Engineer: A phenylalanine on one of the target's helices sits in the middle of this site, with lysines and arginines nearby. The protein is a metallo-beta-lactamase domain-containing protein from Pseudothermotoga, and the binder is a 78-residue minibinder.

Target sequence: MNIVLVAEASTKLQRAFKIWGLSFLVGVNVLFDAFSSGRILLRNMKRLHIDPSKIEHVVLSHEHWDHVGGLGELLKTNPNIKVYICEGFSQRFEDALKDRFSVEVIRVRDPLRIAPSIHSSGQIEGRYNDRTIFEQCLVVDRGEFVDVLVGCCHPGVIKMVQTVLERFGKPIGLLAGGLHLLDKETSEISRIVDEIERLNVKRIMPCHCTGREAVEIFGKRFQDRLIPARVGIEL

Starting binder: MSEDEEELVEMFFKALKILFDDDDDDDDEDEAFDEFEERLEELDDYADDEEFMEFLEKIVNEFFDENGFFSDYFDEDY

Predicted starting complex, target first:
Amino acid sequence: MNIVLVAEASTKLQRAFKIWGLSFLVGVNVLFDAFSSGRILLRNMKRLHIDPSKIEHVVLSHEHWDHVGGLGELLKTNPNIKVYICEGFSQRFEDALKDRFSVEVIRVRDPLRIAPSIHSSGQIEGRYNDRTIFEQCLVVDRGEFVDVLVGCCHPGVIKMVQTVLERFGKPIGLLAGGLHLLDKETSEISRIVDEIERLNVKRIMPCHCTGREAVEIFGKRFQDRLIPARVGIEL
Amino acid sequence: MSEDEEELVEMFFKALKILFDDDDDDDDEDEAFDEFEERLEELDDYADDEEFMEFLEKIVNEFFDENGFFSDYFDEDY
Repeated sequence: MNIVLVAEASTKLQRAFKIWGLSFLVGVNVLFDAFSSGRILLRNMKRLHIDPSKIEHVVLSHEHWDHVGGLGELLKTNPNIKVYICEGFSQRFEDALKDRFSVEVIRVRDPLRIAPSIHSSGQIEGRYNDRTIFEQCLVVDRGEFVDVLVGCCHPGVIKMVQTVLERFGKPIGLLAGGLHLLDKETSEISRIVDEIERLNVKRIMPCHCTGREAVEIFGKRFQDRLIPARVGIEL
Repeated sequence: MSEDEEELVEMFFKALKILFDDDDDDDDEDEAFDEFEERLEELDDYADDEEFMEFLEKIVNEFFDENGFFSDYFDEDY
């Protein structure tokens, strides 16, 4: 089952221009996160020969503008999408969405099968600016192992990885997405890289909010096991 | 602000106007965004210019606040 990085932004200039976030397509029908801009998301799909009318499920990692921002434009193009949010998403988010669209919204607490071999991890509790935030990741079952897509890892990347290992009982082949390390001290980044390696994550594609320094440290440790992120890369 | 920084801002607002216009031609959108993205990559080192970044943040926030596009129900986050 193919995983495509449809949209991604990782630089300080991109963020300052409000071009931020990520989006993955799994198979032909499951989109994980919707980036900051629906126009850019749809433009990238066109260039990648992705038909947005075939998307049946959109799984949102967490309630931040750079992961949900493209949903509106996508729903204008494809009104038949089911949207999966953590149980802990605000009612304001769901109300605003349903005010504009006749859309089915599914609140996810526990692990949930989205499509064959594709699961939500279930929600995972984290902190952001003294608030509780809930995040889910997408788990692609490869039989003997799972591949894991993350939005930002606000609960902490180690907590995200450990939770998937506990809930799915399989080793992790690929960890891909934003690891929220861009403003961390070098020593903390190194400790987290050590722990991810100790947890036997085989390959990693850090991007988005991971941060350039953290990507370089992963690269030195993982070498050929680090996949450089590029829009359109197939995993 | 350097000429390159001014160019980035101008390219952004050109691309942004097209991005949020419901009736624009797809070909114009593709060209504007391609040029902007290319210059972003070429000029990434300008993120170290604190005066530019402060200016940019102010102008981008004022634009979105004035037009109401990001005055929605979503918090700005990473």

How do they fit together?

Analyst: The structures, and every gain, loss or tie discussed here, are computed estimates rather than measurements. The binder's F12, F36, L40 and L56 surround that phenylalanine, the target's F17. Acidic residues on the binder's second helix pair with the target's R39, R43, K46 and R47, while the binder's tail lies near the target's W65. Each variant is built on the running best and compared with it.

Engineer: What happens with F12L, D34P, N61T and E76I, spread across three helices and the tail?

Analyst: Predicted affinity is lower. The binder's L12 still meets the target's F17, and T61 keeps the hydrogen bond to the target's K18. But P34 gives up the salt bridges to the target's R43 and R47, and the binder repositions. Proline may also disturb the helix, though no single change can be blamed.

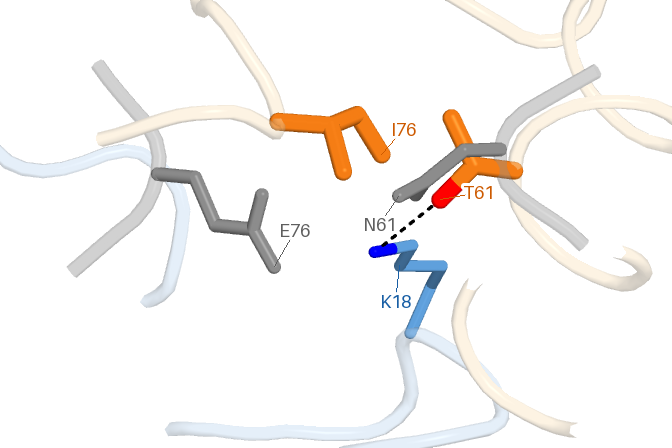
E76I and N61T near the target's K18, with the old binder overlaid on the new pose, old side chains gray, new ones orange and target residues blue. The close-ups each come from a single predicted structure, whose polar contacts are dashed; the text follows the consensus of the predictions, so the two can differ.

Engineer: And F36A, in the second helix?

Analyst: The modelled interaction gets much weaker, and the binder has no reliable placement. Its F36 lies against the target's F17 and I19. Alanine is probably too small to cover that hydrophobic patch.

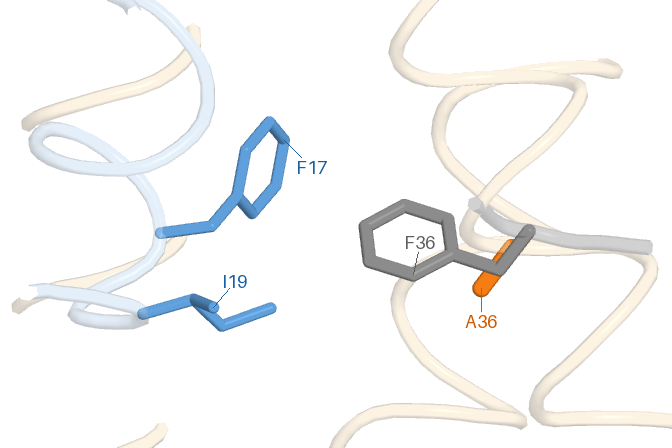
F36A beside the target's F17 and I19.

Engineer: How does L8Q, in the first helix, fare?

Analyst: Predicted affinity drops. The binder's L8 only grazes the target's L13 and F17, and glutamine makes no lasting contact. The binder's L40 also loses the target's L13, suggesting that the leucine supports the surrounding hydrophobic cluster.

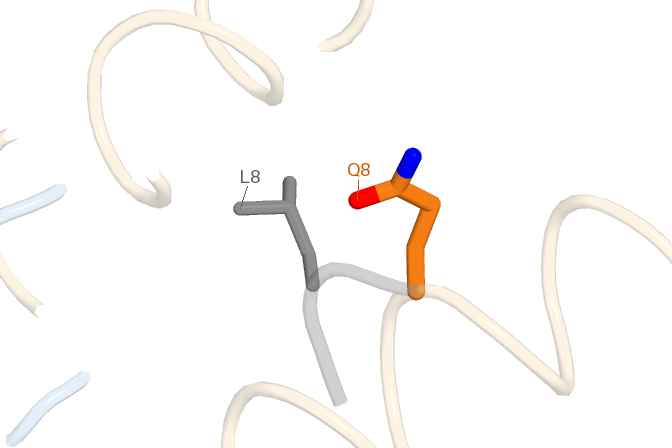
L8Q, with the old binder overlaid on the new pose.

Engineer: What about D44E, in the second helix?

Analyst: The modelled interaction gets stronger, making this the running best. Aspartate only brushes the target's T11 and L13. With the binder resettled, glutamate rests against both and hydrogen-bonds to T11 and to the backbone of the target's K12 and L13. The extra methylene seems to give the carboxylate the reach it needs.

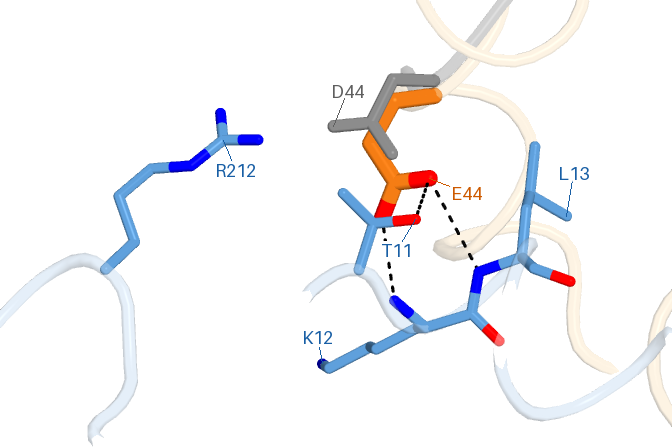
D44E with the target's T11, K12, L13 and R212.

Engineer: With E44 in place, what do F12Y, L56E, F70D and D75Q do?

Analyst: Predicted affinity is far lower. The binder's Y12 stays on the target's F17, but E56, in the third helix, nearly loses the leucine's hold on the target's A16 and F17. Positions 70 and 75 have little contact before or after. A charge in the hydrophobic cluster is a plausible cause, though it is not isolated.

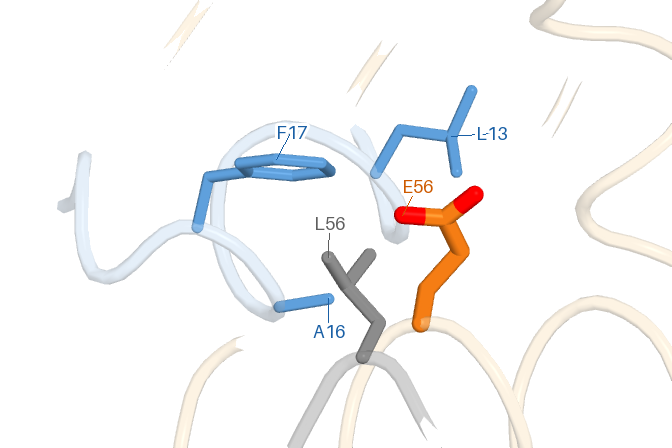
L56E beside the target's L13, A16 and F17.

Engineer: Suppose the changes are D26E in the second helix and F70E, E76P and Y78F in the loops?

Analyst: The modelled interaction weakens. The binder's F78 meets the target's W65 as tyrosine does, and the other changed positions stay uninvolved. The binder's E44 loses its backbone hydrogen bonds to the target, which may matter, but the local contacts don't show why it does.

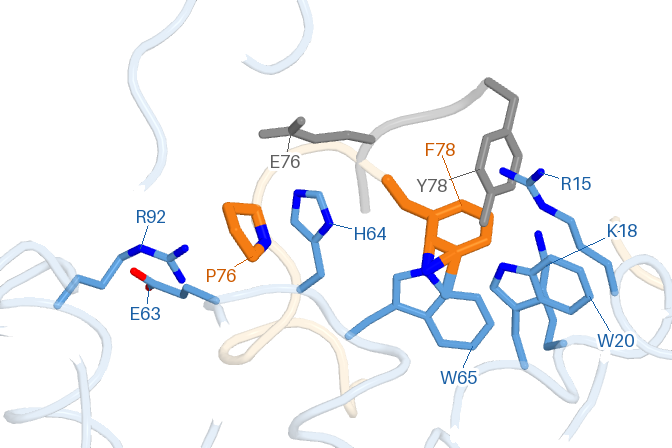
Y78F and E76P, old binder overlaid, with the target's R15, K18, W20, E63, H64, W65 and R92.

Engineer: What does Y73F do in the fourth helix?

Analyst: Predicted affinity is about the same, so tyrosine stays. It rests on the target's A96, and phenylalanine adds the target's F93. The hydroxyl has no target partner in this pose, which may make it dispensable.

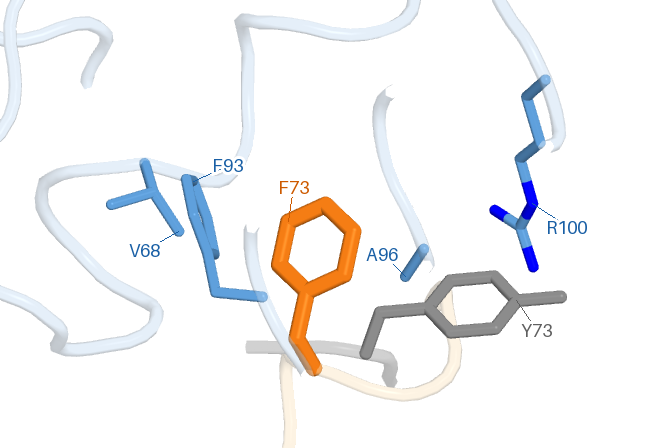
Y73F with the target's V68, F93, A96 and R100.

Engineer: And D30E, in the second helix?

Analyst: The modelled interaction is weaker. The binder's D30 pairs with the target's R43 and R47, whereas glutamate keeps only R47 and the binder moves. The charge is identical, so the shorter side chain probably fits these arginines better.

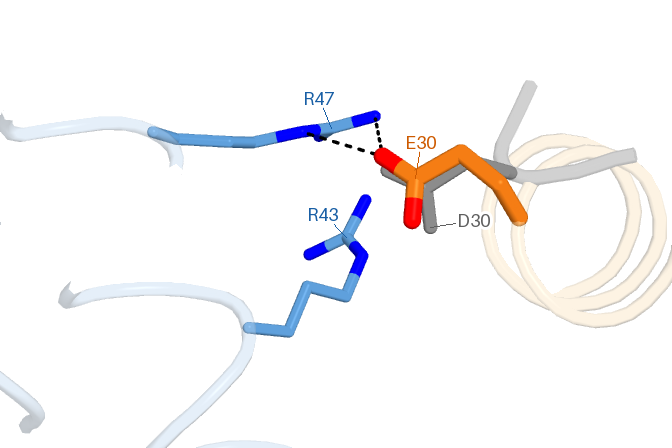
D30E with the target's R43 and R47.

Engineer: How about V60I in the third helix with S71F in the fourth?

Analyst: Predicted affinity falls. The binder's I60 trades the target's K18 for A16 while keeping F17. F71 reaches the target's K18 and W65, where serine hardly touches the target at all. The binder's E44 loses its backbone hydrogen bonds, so the added bulk may cost a better contact elsewhere.

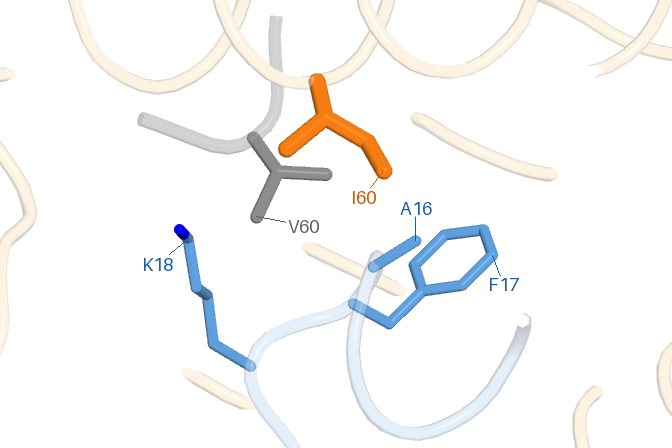
V60I with the target's A16, F17 and K18.

Engineer: What comes of F12Y in the first helix with F33V, E44Y and A47V in the second?

Analyst: The modelled interaction is essentially unchanged, and none is kept. The binder's Y44 gives up glutamate's hydrogen bonds, V33 loses the target's I40, V47 loses the target's K12, and Y12 stays on the target's F17. In the altered pose, the binder's L16 and L19 gain contacts that may compensate. E44 thus appears replaceable in some settings.

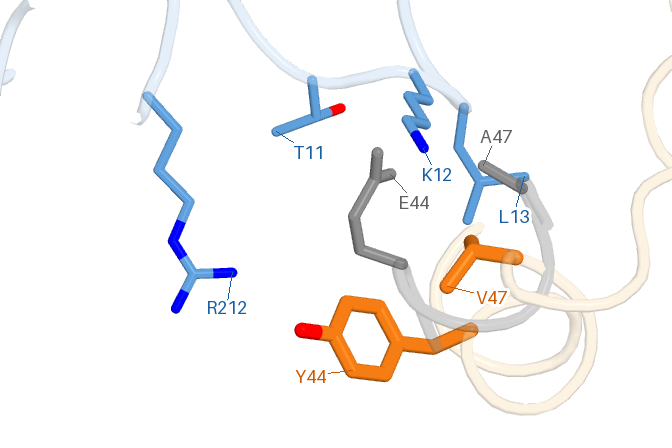
E44Y and A47V with the target's T11, K12, L13 and R212.

Engineer: What is the effect of F36H?

Analyst: Predicted affinity is much lower. Histidine keeps the target's F17 but loses I19, and the binder settles differently. A smaller, more polar ring seems a poor cover for this patch.

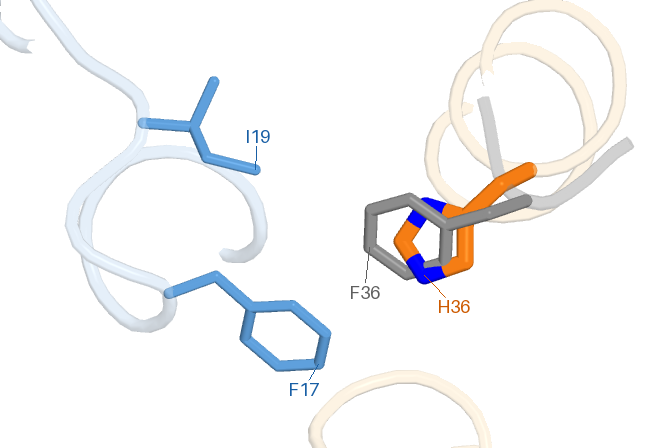
F36H beside the target's F17 and I19.

Engineer: And L16M in the first helix with Y78E at the tail's end?

Analyst: Predicted affinity is higher, and both enter the running best. The contacts don't readily explain it. Binder position 16 has no persistent target contact either way, and E78 loses tyrosine's contact with the target's W65. The binder's F33 gains the target's I19, perhaps reflecting a subtle repacking.

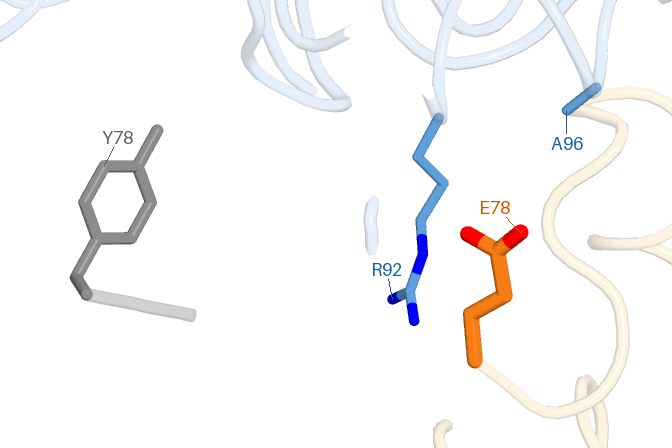
Y78E, old binder overlaid, with the target's R92 and A96.

Engineer: On that design, what do D30E, F36Y, E37Q and E44L do, all in the second helix?

Analyst: The modelled interaction weakens sharply, leaving no trustworthy pose. The changes alter the binder's salt bridge to the target's R43, its ring on the target's F17 and I19, and its hydrogen bonds to the target's K12 and L13. E37 has only slight contact to lose. Their shares of the loss can't be separated.

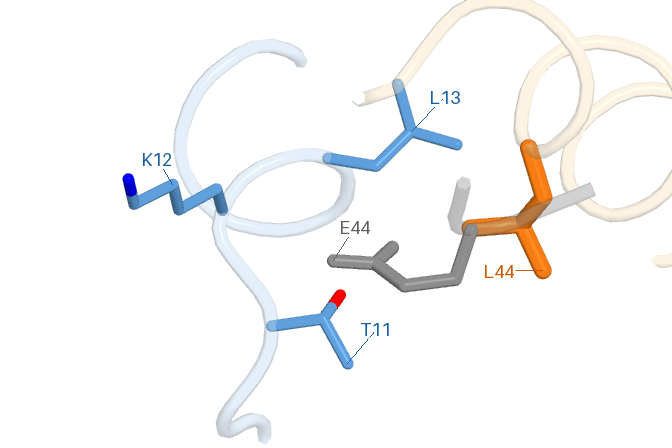
E44L with the target's T11, K12 and L13.

Engineer: How does Y73F behave on this running best?

Analyst: Predicted affinity holds level, and tyrosine stays. Here it makes no lasting target contact, while phenylalanine nestles against the target's F93, A96 and L97. That extra hydrophobic contact brings no evident benefit.

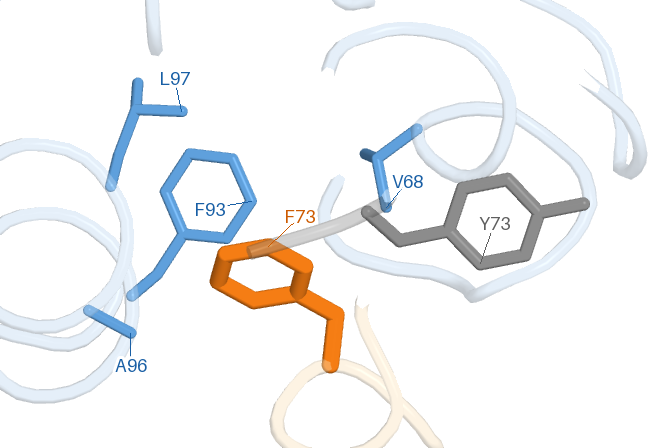
Y73F, old binder overlaid, with the target's V68, F93, A96 and L97.

Engineer: And E76P alone, in the tail?

Analyst: The modelled interaction stays about the same, so the change is not adopted. Neither side chain engages the target, and the loop apparently tolerates proline.

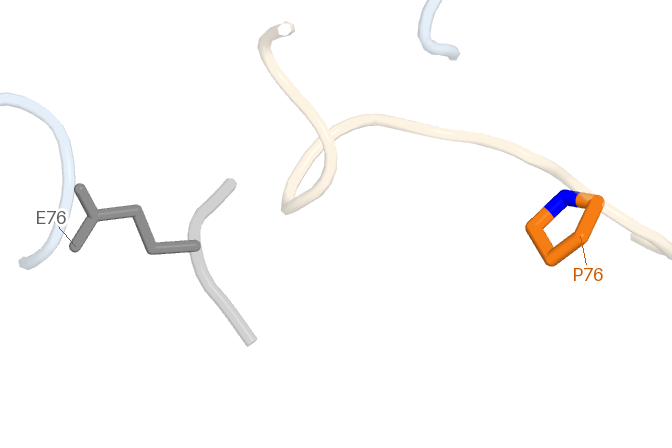
E76P, with the old binder overlaid on the new pose.

Engineer: What about F33Y in the second helix with V60I, N61K and F64W in the third?

Analyst: The modelled interaction strengthens, and all four join the running best. The binder's F64 lies against the target's K18; tryptophan keeps that, reaches the target's S37 and hydrogen-bonds to the backbone of its F17. The binder's I60 holds the target's F17 and K18, Y33 keeps the target's I40 and R43 but loses I19, and K61 has no partner. The binder's E78 also gains a hydrogen bond to the target's H64. Tryptophan's ring NH is an attractive explanation, but no variant isolates it.

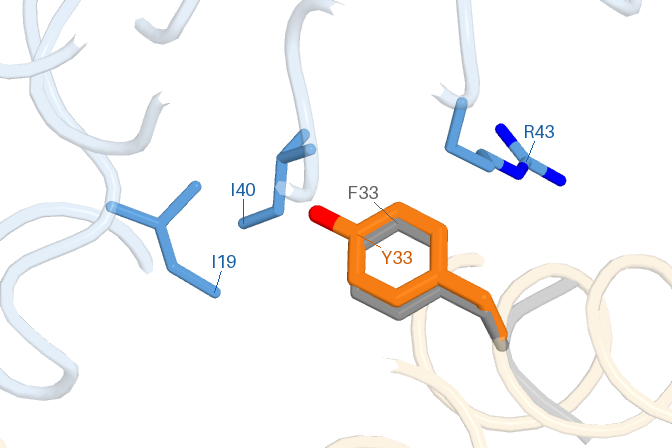
F33Y with the target's I19, I40 and R43.

Engineer: From there, what do L8F, V9M and F20A in the first helix do with M53F in the third?

Analyst: Predicted affinity falls steeply. The binder's F8 and M9 lose touch with the target's F17, and A20 loses the packing and backbone hydrogen bond at the target's R39. The binder's F53 meets the target's K12, L13 and A16 just as methionine does. The binder also moves and loses salt bridges to the target's R39 and R43, so disruption around the first helix seems the likelier cause.

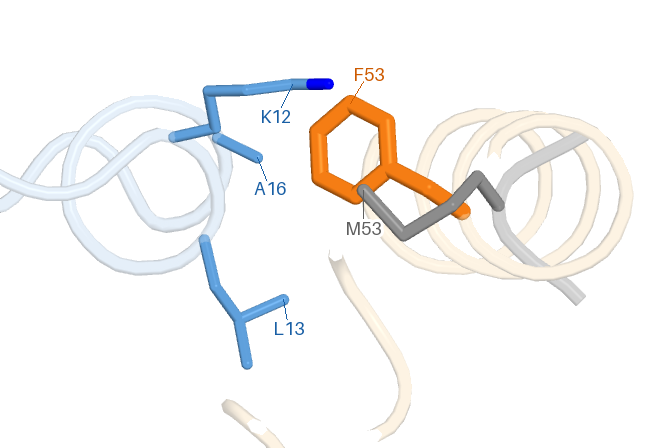
M53F, old binder overlaid, with the target's K12, L13 and A16.

Engineer: And F63I in the third helix together with Y73F?

Analyst: The modelled interaction is far weaker. In this running best, the binder's Y73 hydrogen-bonds to the target's E63 and lies against its R92 and F93; phenylalanine keeps only F93. Binder position 63 has no target contact either way, yet neighbouring W64 loses its backbone hydrogen bond. Y73F alone is neutral on earlier designs, so either the hydroxyl now matters, or F63 supports the binder's fold, or both.

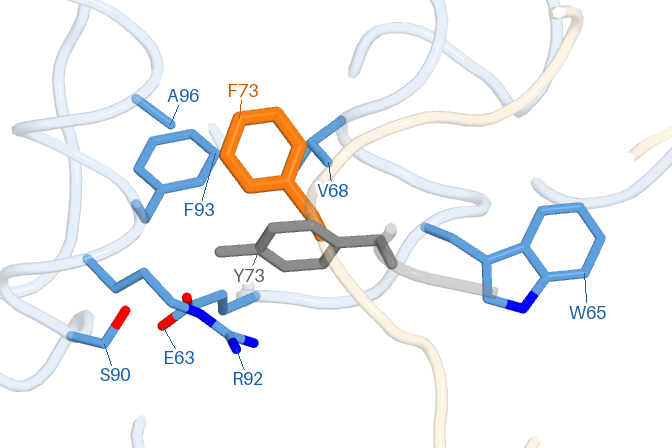
Y73F with the target's E63, W65, V68, S90, R92, F93 and A96.

Engineer: Which design comes out best overall?

Analyst: The one carrying L16M, F33Y, D44E, V60I, N61K, F64W and Y78E. Its predicted affinity is far higher than the starting binder's, and its interface is modelled with confidence.

Final binder: MSEDEEELVEMFFKAMKILFDDDDDDDDEDEAYDEFEERLEELEDYADDEEFMEFLEKIIKEFWDENGFFSDYFDEDE

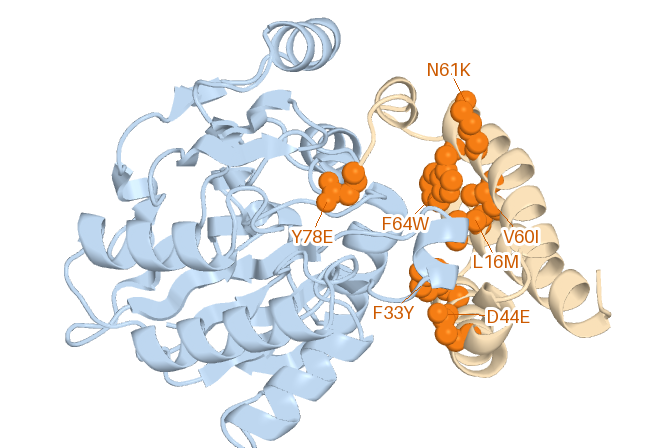
The whole final complex, with the target pale blue, the binder pale orange and side chains that differ from the start as orange spheres.

Engineer: So what does this target want from a binder?

Analyst: The predictions favor a hydrophobic pocket around the target's F17 and I19. Phenylalanine at binder position 36 has the clearest support, surrounded by L8, F12, L40, L56 and I60. At the pocket's edges, they favor glutamate at 44 to reach the backbone of the target's K12 and L13 and, less certainly, tryptophan at 64 to reach that of F17.

Facing the target's R43 and R47, they favor aspartates at binder positions 30 and 34, with the binder's L19 and F20 against the target's R39. The binder's F63 and Y73 are best left together, while position 76 looks tolerant.

They argue against small or polar residues at binder position 36, glutamine at 8 and a longer acid at 30. On evidence from combined changes only, they also disfavor charge at 56 and proline at 34. Extra hydrophobic contact near the target's F93 does not by itself raise predicted affinity.